Reshaping an antibody interface against a thioesterase domain protein

The target, a thioesterase domain-containing protein from Thermovenabulum gondwanense: MILKGFTTPAMLNQYGVTSFGSLMTAMANAGLEAFRIVKRLETIPDTFTVYFSKPVQLKEDIIIKAEIMEIGRKAGKVEINVENQNGMIAKGVMSVKVLIR

The starting antibody Fv: VH: EVQLQESGPSLVKPSQTLSLTCSVTGDSESGDDLSWIRKFPGNKLEYMGYIVDEDDKFYHPSLKSRISITRDTSKNQHYLQLSSVTTEDTATYYCANWNLYYWGEGTLVTVSA VL: DIVLTQSPATLSVTPGDSVSLSCRASQSVSNLLHWYQQKSHESPRLLIKYSSRRASGIPSRFSGSGSGTDFTLSINSVETEDFGMYFCQQDYTDSYTFGGGTKLEIK

Computed backbone of the complex, before any changes:
Amino acid sequence: MILKGFTTPAMLNQYGVTSFGSLMTAMANAGLEAFRIVKRLETIPDTFTVYFSKPVQLKEDIIIKAEIMEIGRKAGKVEINVENQNGMIAKGVMSVKVLIR
Amino acid sequence: EVQLQESGPSLVKPSQTLSLTCSVTGDSESGDDLSWIRKFPGNKLEYMGYIVDEDDKFYHPSLKSRISITRDTSKNQHYLQLSSVTTEDTATYYCANWNLYYWGEGTLVTVSA
Amino acid sequence: DIVLTQSPATLSVTPGDSVSLSCRASQSVSNLLHWYQQKSHESPRLLIKYSSRRASGIPSRFSGSGSGTDFTLSINSVETEDFGMYFCQQDYTDSYTFGGGTKLEIK
């Protein structure tokens, strides 16, 4: 399991943190990085579904956790959870395509 | 669902080449990419290698000089060859799909004079 | 090669007991650790993939946990069909390795 957190509100502000799109981008990047770090696989997103439970406040410390669910020859799947001190903020599942190995 | 079945001689003499076939039936998508594994007496499992295609193969370094894994997709068959065998190569040999989700029944190969 | 050390080597239990089997890796394998069951005269059967995800058709009494180097397979209320060998396996590297196994036997 790969644990990757974005703990500073300033980082979210750099990416236009007032929207769900900025959070989804951070989650997608964490998911792609999990394949790169864990299995040295370069991947690109195929599908990405996110369920938002709570809004993300400015300057809020969050933790993004990416966990590989499946690694195949051509494809993969990763679960990405976002939490703060009060619990889960968002949960995503991303499928990816594996680039040339 | 894929079904895998190993076949070949059960007895091989030292210094000869062990040759096994893995026949694939059922869902051919899972059977295109196969691994070979062997289980020694005493329950020790050893991963031998895989084939994805002719340019994407892995052989365990300890076997690299003696092993060949090939396939014939038109026959849904994969082949293991292990050259210069000794009695230490006596084991039950399995084929499995690439990520080891589905295993064949295994075949015992004894290397003896 | 990454060494997987399983303990205990043998675990003797009565049906209905709950048990835990350990697998330790010589270096981190992230969650790329899988568990197999092998009964006498049978092929290995995948139980748990990616540390904690049950394979299709595996009863809920089997569960897995851990990440990095320390992993556990738990069997809640062992049934008579569960006796046999259990192996952990890593595919973090292409040189896949297996643990030495834990024999689960009837007391």

The site joins a target helix bearing Val38 and Lys39, a strand from Ile68 to Ile71, and a loop bearing Arg73. Antibody residues carry H: (heavy) or L: (light) and are numbered sequentially along each chain; target residues have no prefix. All structures and outcomes here are computed predictions, not measurements. Each mutant is built on and compared with the template, the best design so far.

Problem: H:Asn99 grazes Glu70 and Ile71, while L:Tyr50 lies along the strand and hydrogen-bonds to the Ile71 backbone. What follows from H:Asn99 to Leu with L:Tyr50 to Trp?

Solution: The mutant ranks far lower and cannot be placed reliably. The larger ring may not fit, but either swap could be responsible.

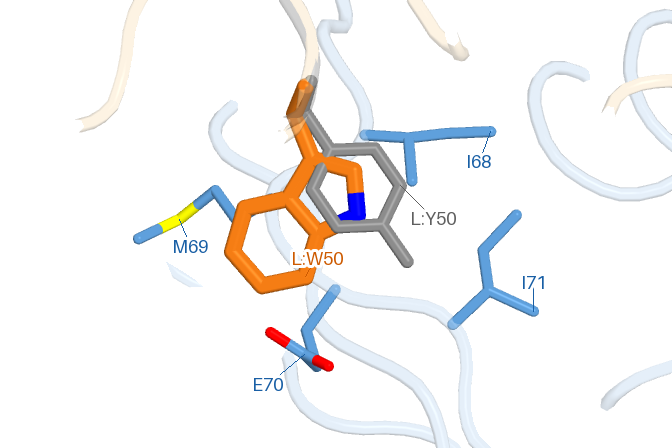
L:Tyr50 to Trp on the template's pose, with the old side chain gray, the new one orange, and target Ile68 to Ile71 blue. Dashes in these pictures mark polar contacts in a single prediction; the discussion ignores those that don't recur across predictions.

Problem: H:Val52 rests against Arg73, and H:Tyr101 touches and hydrogen-bonds to Glu70. How do H:Val52 to Ala and H:Tyr101 to Met fare?

Solution: The modelled interaction gets much weaker. Neither new residue holds a contact, and light-chain packing against Val38 and Ile71 diminishes. Methionine's lack of a hydroxyl for Glu70 probably contributes.

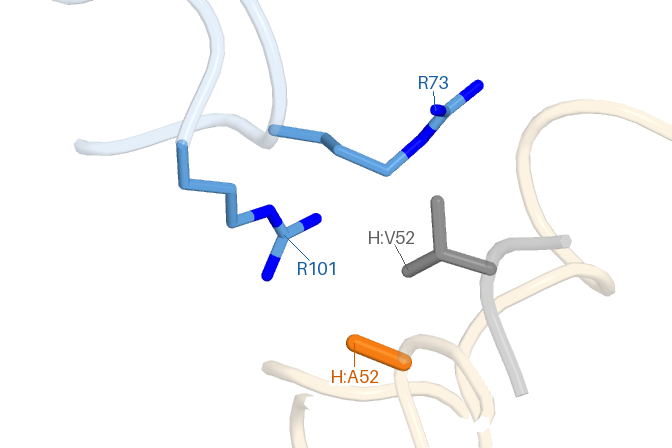
H:Val52 to Ala, with target Arg73 and Arg101.

Problem: H:Tyr50 has no lasting target contact, and L:Ser30 touches Val38. What about H:Tyr50 to Trp with L:Ser30 to Gly?

Solution: The pair is predicted to destabilize the complex. Tryptophan gains nothing, while glycine gives up Val38 and may loosen its own loop.

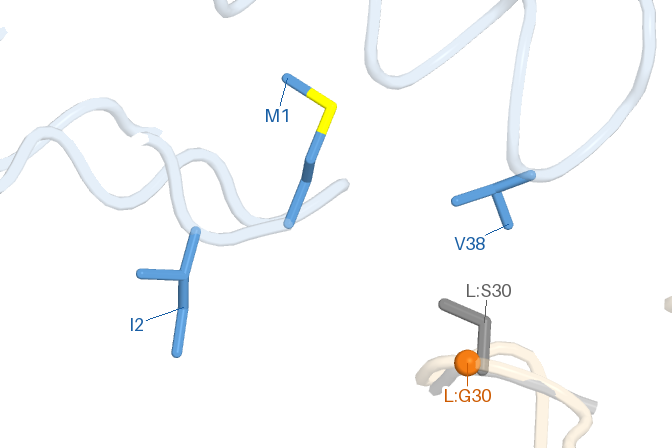
L:Ser30 to Gly, with target Met1, Ile2 and Val38.

Problem: H:Val52 meets Arg73, while L:Tyr92 leans on Val38 and hydrogen-bonds through its backbone to Lys39. What do H:Val52 to Ser and L:Tyr92 to Leu do?

Solution: This mutant ranks higher and becomes the template. Both positions keep their contacts, and salt bridges appear from H:Asp53 to Arg73 and Lys74, and from H:Glu54 to Arg73. Small, polar serine may let its acidic neighbors approach the basic loop, though leucine could share the credit.

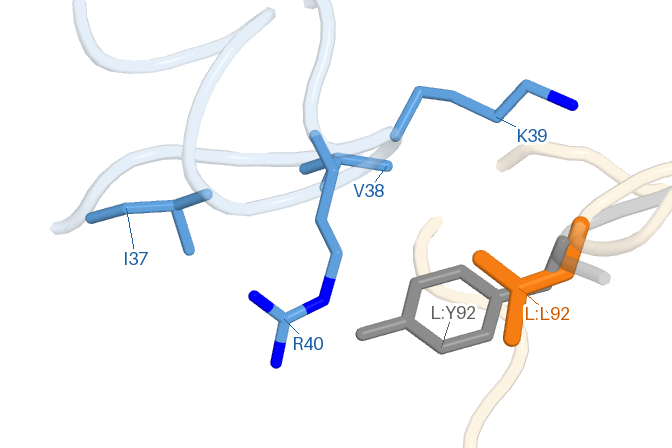
L:Tyr92 to Leu, with target Val38 and Lys39.

Problem: L:Leu32 nestles among Val38, Lys39 and Ile71, and L:Tyr50 covers the strand. What comes of L:Leu32 to Pro with L:Tyr50 to Ile?

Solution: The ranking falls steeply, and no dependable pose emerges. Proline may distort the antibody loop, and isoleucine has neither tyrosine's flat ring nor its hydroxyl.

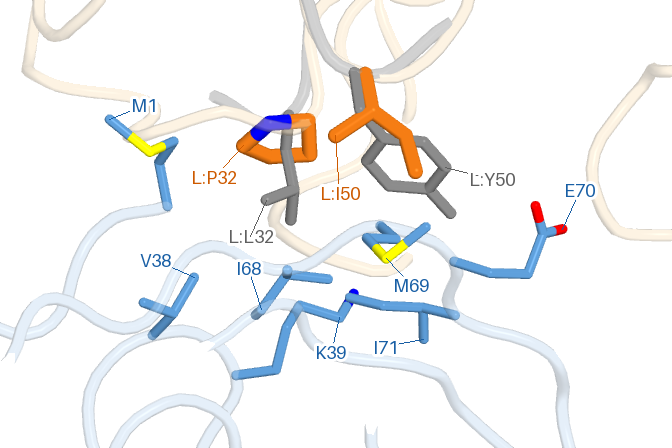
L:Leu32 to Pro and L:Tyr50 to Ile on the template's pose, with target Val38, Lys39 and Ile68 to Ile71.

Problem: H:Glu54 pairs with Arg73, and L:Leu32 sits between helix and strand. How does the complex respond to H:Glu54 to Trp and L:Leu32 to Trp?

Solution: Strong destabilization is predicted, with the antibody's placement uncertain. A lost charge and crowding at L:32 are both plausible causes.

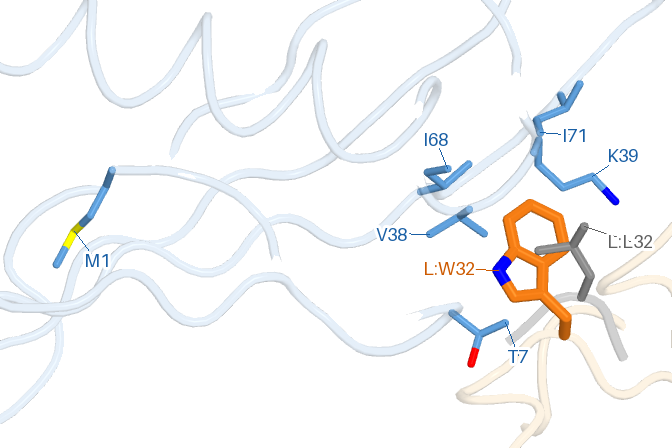
L:Leu32 to Trp, with target Val38, Lys39 and Ile71.

Problem: H:Ser52 touches Arg73, and the L:Asp91 backbone hydrogen-bonds to Lys39. Where do H:Ser52 to Asp and L:Asp91 to Glu lead?

Solution: The mutant ranks about level, so the template stays. H:Asp52 gains a salt bridge to Arg73 as H:Glu54 loses its own, suggesting an even trade. L:Glu91 keeps the backbone bond.

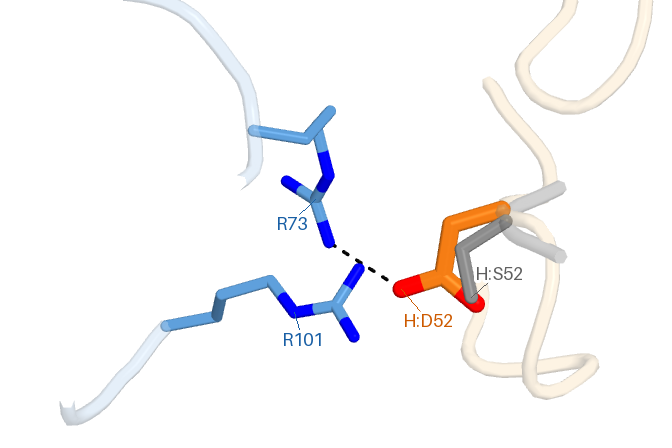
H:Ser52 to Asp, with target Arg73 and Arg101.

Problem: H:Glu54 forms a salt bridge with Arg73, as framework residue L:Lys49 does with Glu70. What happens with H:Glu54 to Asp and L:Lys49 to Tyr?

Solution: The modelled interaction gets far weaker, leaving no trustworthy pose. Tyrosine cannot balance Glu70's charge, and the shorter acid may reach Arg73 less easily.

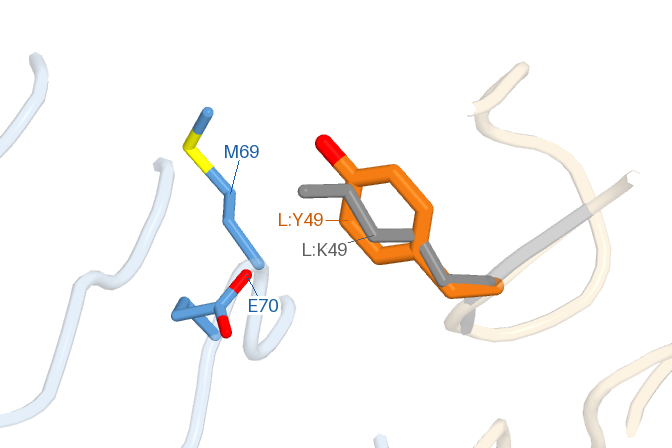
L:Lys49 to Tyr on the template's pose, with target Met69 and Glu70.

Problem: In this template L:Arg53 lies against Met69 and pairs with Glu67 and Glu79, while the L:Asp91 backbone holds Lys39. What is the effect of L:Arg53 to Leu with L:Asp91 to Glu?

Solution: Predicted stability hardly moves, and neither swap is kept. The Met69 and Lys39 contacts persist, and L:Leu32 now reaches Ile68. Nonpolar packing may offset the lost salt bridges.

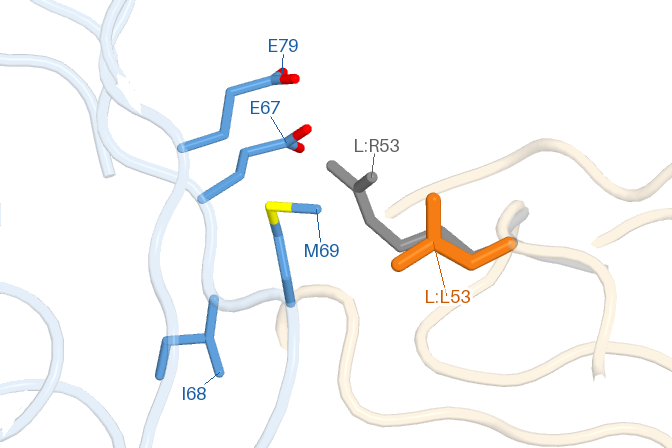
L:Arg53 to Leu, with target Glu67, Met69 and Glu79.

Problem: H:Asn99 and H:Tyr101, in the third heavy-chain loop, both hydrogen-bond to Glu70 in this template. How do H:Asn99 to Gly and H:Tyr101 to Val compare?

Solution: They rank far lower. Neither stays in contact with the target, probably because neither has a side chain that can donate a hydrogen bond to the carboxylate.

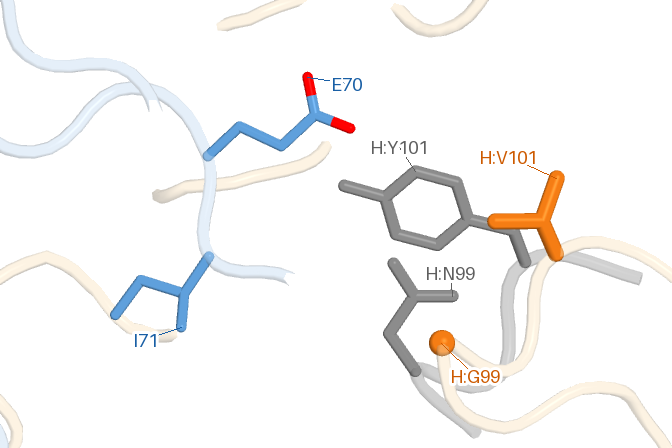
H:Asn99 to Gly and H:Tyr101 to Val, with target Glu70 and Ile71.

Problem: L:Leu32 touches Val38, Lys39 and Ile71, and L:Tyr50 spans the strand. What results from L:Leu32 to Arg with L:Tyr50 to Thr?

Solution: The swaps are predicted to destabilize the complex greatly, and its arrangement is unresolved. Arginine may be unwelcome near Lys39, and threonine is probably too short to cover the strand.

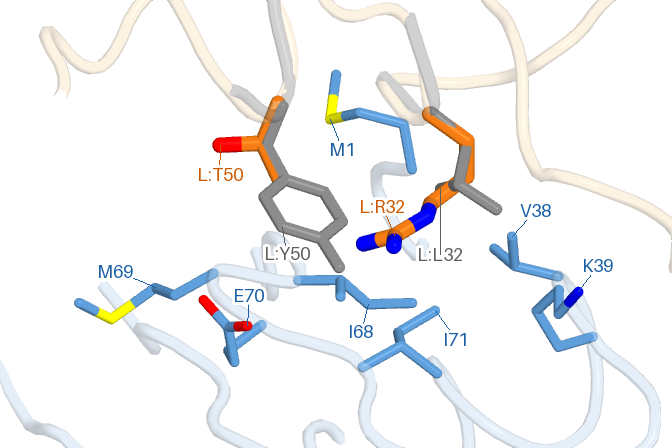
L:Leu32 to Arg and L:Tyr50 to Thr on the template's pose, with target Val38, Lys39 and Ile68 to Ile71.

Problem: L:Ser30 currently touches Val38 and Met1, hydrogen-bonding to the latter's backbone, while L:Ser52 has no steady partner. What do L:Ser30 to Tyr and L:Ser52 to Lys bring?

Solution: The modelled interaction gets stronger, and both swaps enter the template. Tyrosine keeps Val38 but releases Met1, and lysine forms a salt bridge with Glu67. That charge pair is a plausible source of the gain, although neither swap is tested alone.

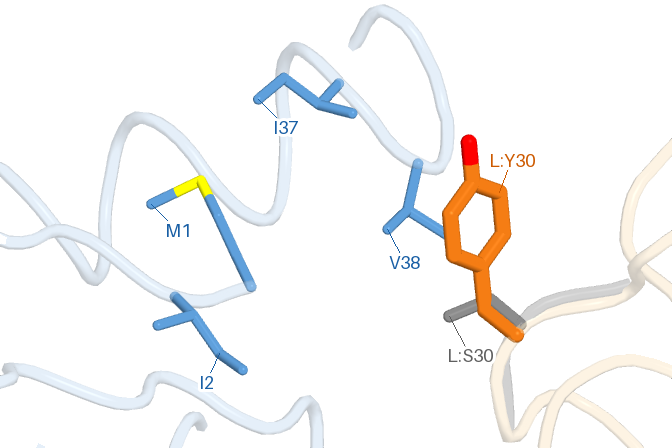
L:Ser30 to Tyr, with target Met1, Ile37 and Val38.

Problem: H:Asp53 pairs with Arg73 and Lys74, and L:Tyr30 rests on Val38. What about H:Asp53 to Glu with L:Tyr30 to Val?

Solution: The ranking is essentially unchanged, and the template stands. Glutamate retains only Lys74, and valine still meets Val38, which apparently needs no aromatic partner here.

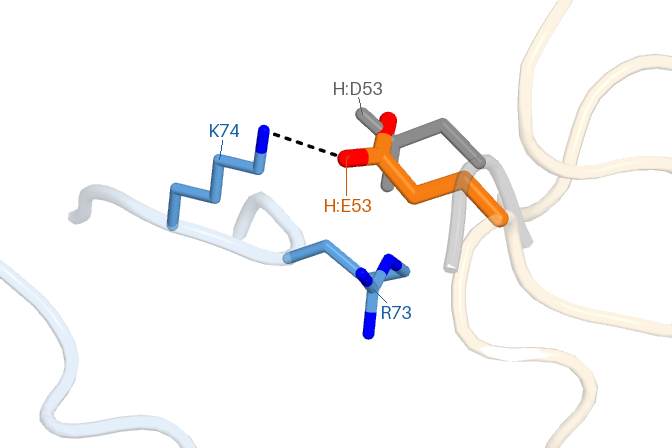
H:Asp53 to Glu, with target Arg73 and Lys74.

Problem: H:Ser52 sits against Arg73, and L:Tyr50 covers Ile68 to Glu70 while bonding to the Ile71 backbone. How do H:Ser52 to Tyr and L:Tyr50 to Arg fare?

Solution: The mutant ranks much lower, without a credible pose. Tyrosine may crowd Arg73, and flexible, charged arginine may be a poor substitute for a ring on the strand.

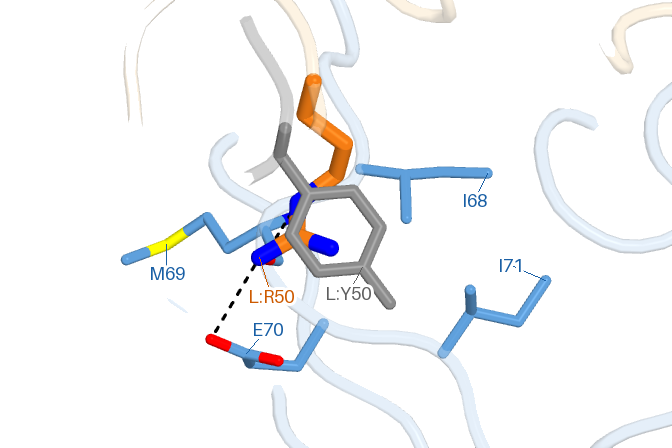
L:Tyr50 to Arg, with target Ile68 to Ile71.

Problem: H:Tyr101 hydrogen-bonds to Glu70, and L:Tyr30 contacts Val38. What follows from H:Tyr101 to Asp with L:Tyr30 to Ser?

Solution: The modelled interaction gets far weaker. Aspartate holds no contact, L:Lys49 loses Glu70, and L:Tyr50 loses Ile68. Serine still touches Val38, as in earlier templates, so removing the tyrosine and placing an acid near Glu70 is the likelier cause.

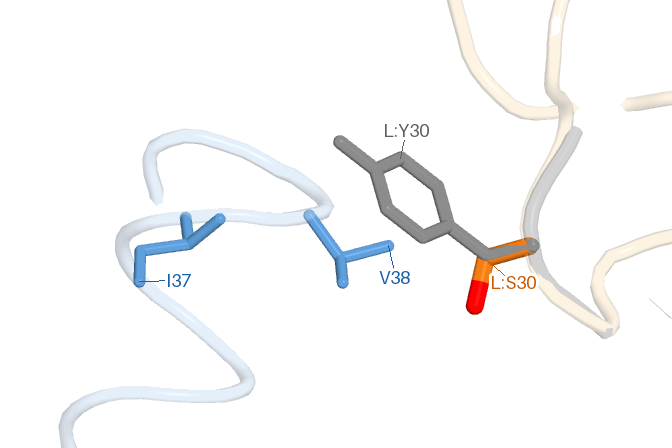
L:Tyr30 to Ser, with target Ile37 and Val38.

Problem: With H:Asp53 bridging Arg73 and Lys74, and L:Tyr30 against Val38, what do H:Asp53 to Glu and L:Tyr30 to Phe change?

Solution: Predicted stability stays about the same, and the template is retained. Glutamate again keeps only Lys74, while phenylalanine touches Ile37 as well as Val38. The hydroxyl at L:30 seems dispensable.

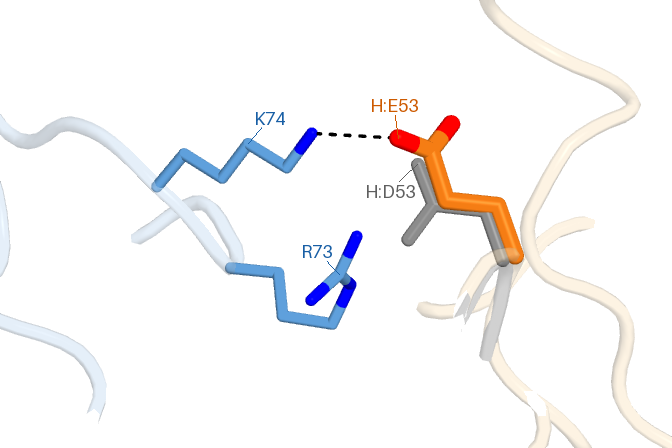
H:Asp53 to Glu beside target Arg73 and Lys74.

The best design ranks far higher than the start and carries H:Val52 to Ser, L:Tyr92 to Leu, L:Ser30 to Tyr and L:Ser52 to Lys.

Its sequence: VH: EVQLQESGPSLVKPSQTLSLTCSVTGDSESGDDLSWIRKFPGNKLEYMGYISDEDDKFYHPSLKSRISITRDTSKNQHYLQLSSVTTEDTATYYCANWNLYYWGEGTLVTVSA VL: DIVLTQSPATLSVTPGDSVSLSCRASQSVYNLLHWYQQKSHESPRLLIKYSKRRASGIPSRFSGSGSGTDFTLSINSVETEDFGMYFCQQDLTDSYTFGGGTKLEIK

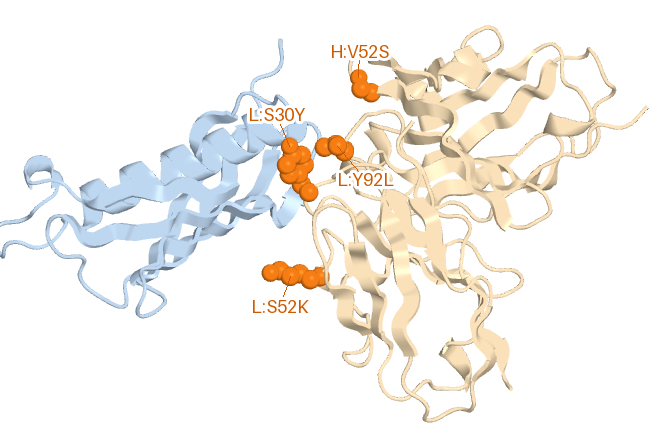
The whole final complex, with the target pale blue, the antibody pale orange and the changed side chains as orange spheres.

What does this target want? Since the swaps come in pairs, individual roles are inferred. Along the strand, the predictions favor tyrosine at L:50, with H:Tyr101 and L:Lys49 offering Glu70 a hydrogen bond and a positive charge. A medium-sized nonpolar leucine suits L:32, between helix and strand. Every mutant that alters one of these positions ranks far lower.

Around that core, the predictions favor complementary charges: acids at H:33, H:53 and H:54 facing the Arg73 and Lys74 loop, and lysine at L:52 facing Glu67. A small polar residue suits H:52, which shares Arg73 with the unvaried H:Trp98. There is more latitude at L:30, provided a side chain reaches Val38, at L:53, and at L:91 and L:92, which hold Lys39 through their backbones. The predictions argue against proline, bulk or positive charge at L:32, replacing L:Tyr50, and stripping Glu70 of its partners or setting an acid beside it.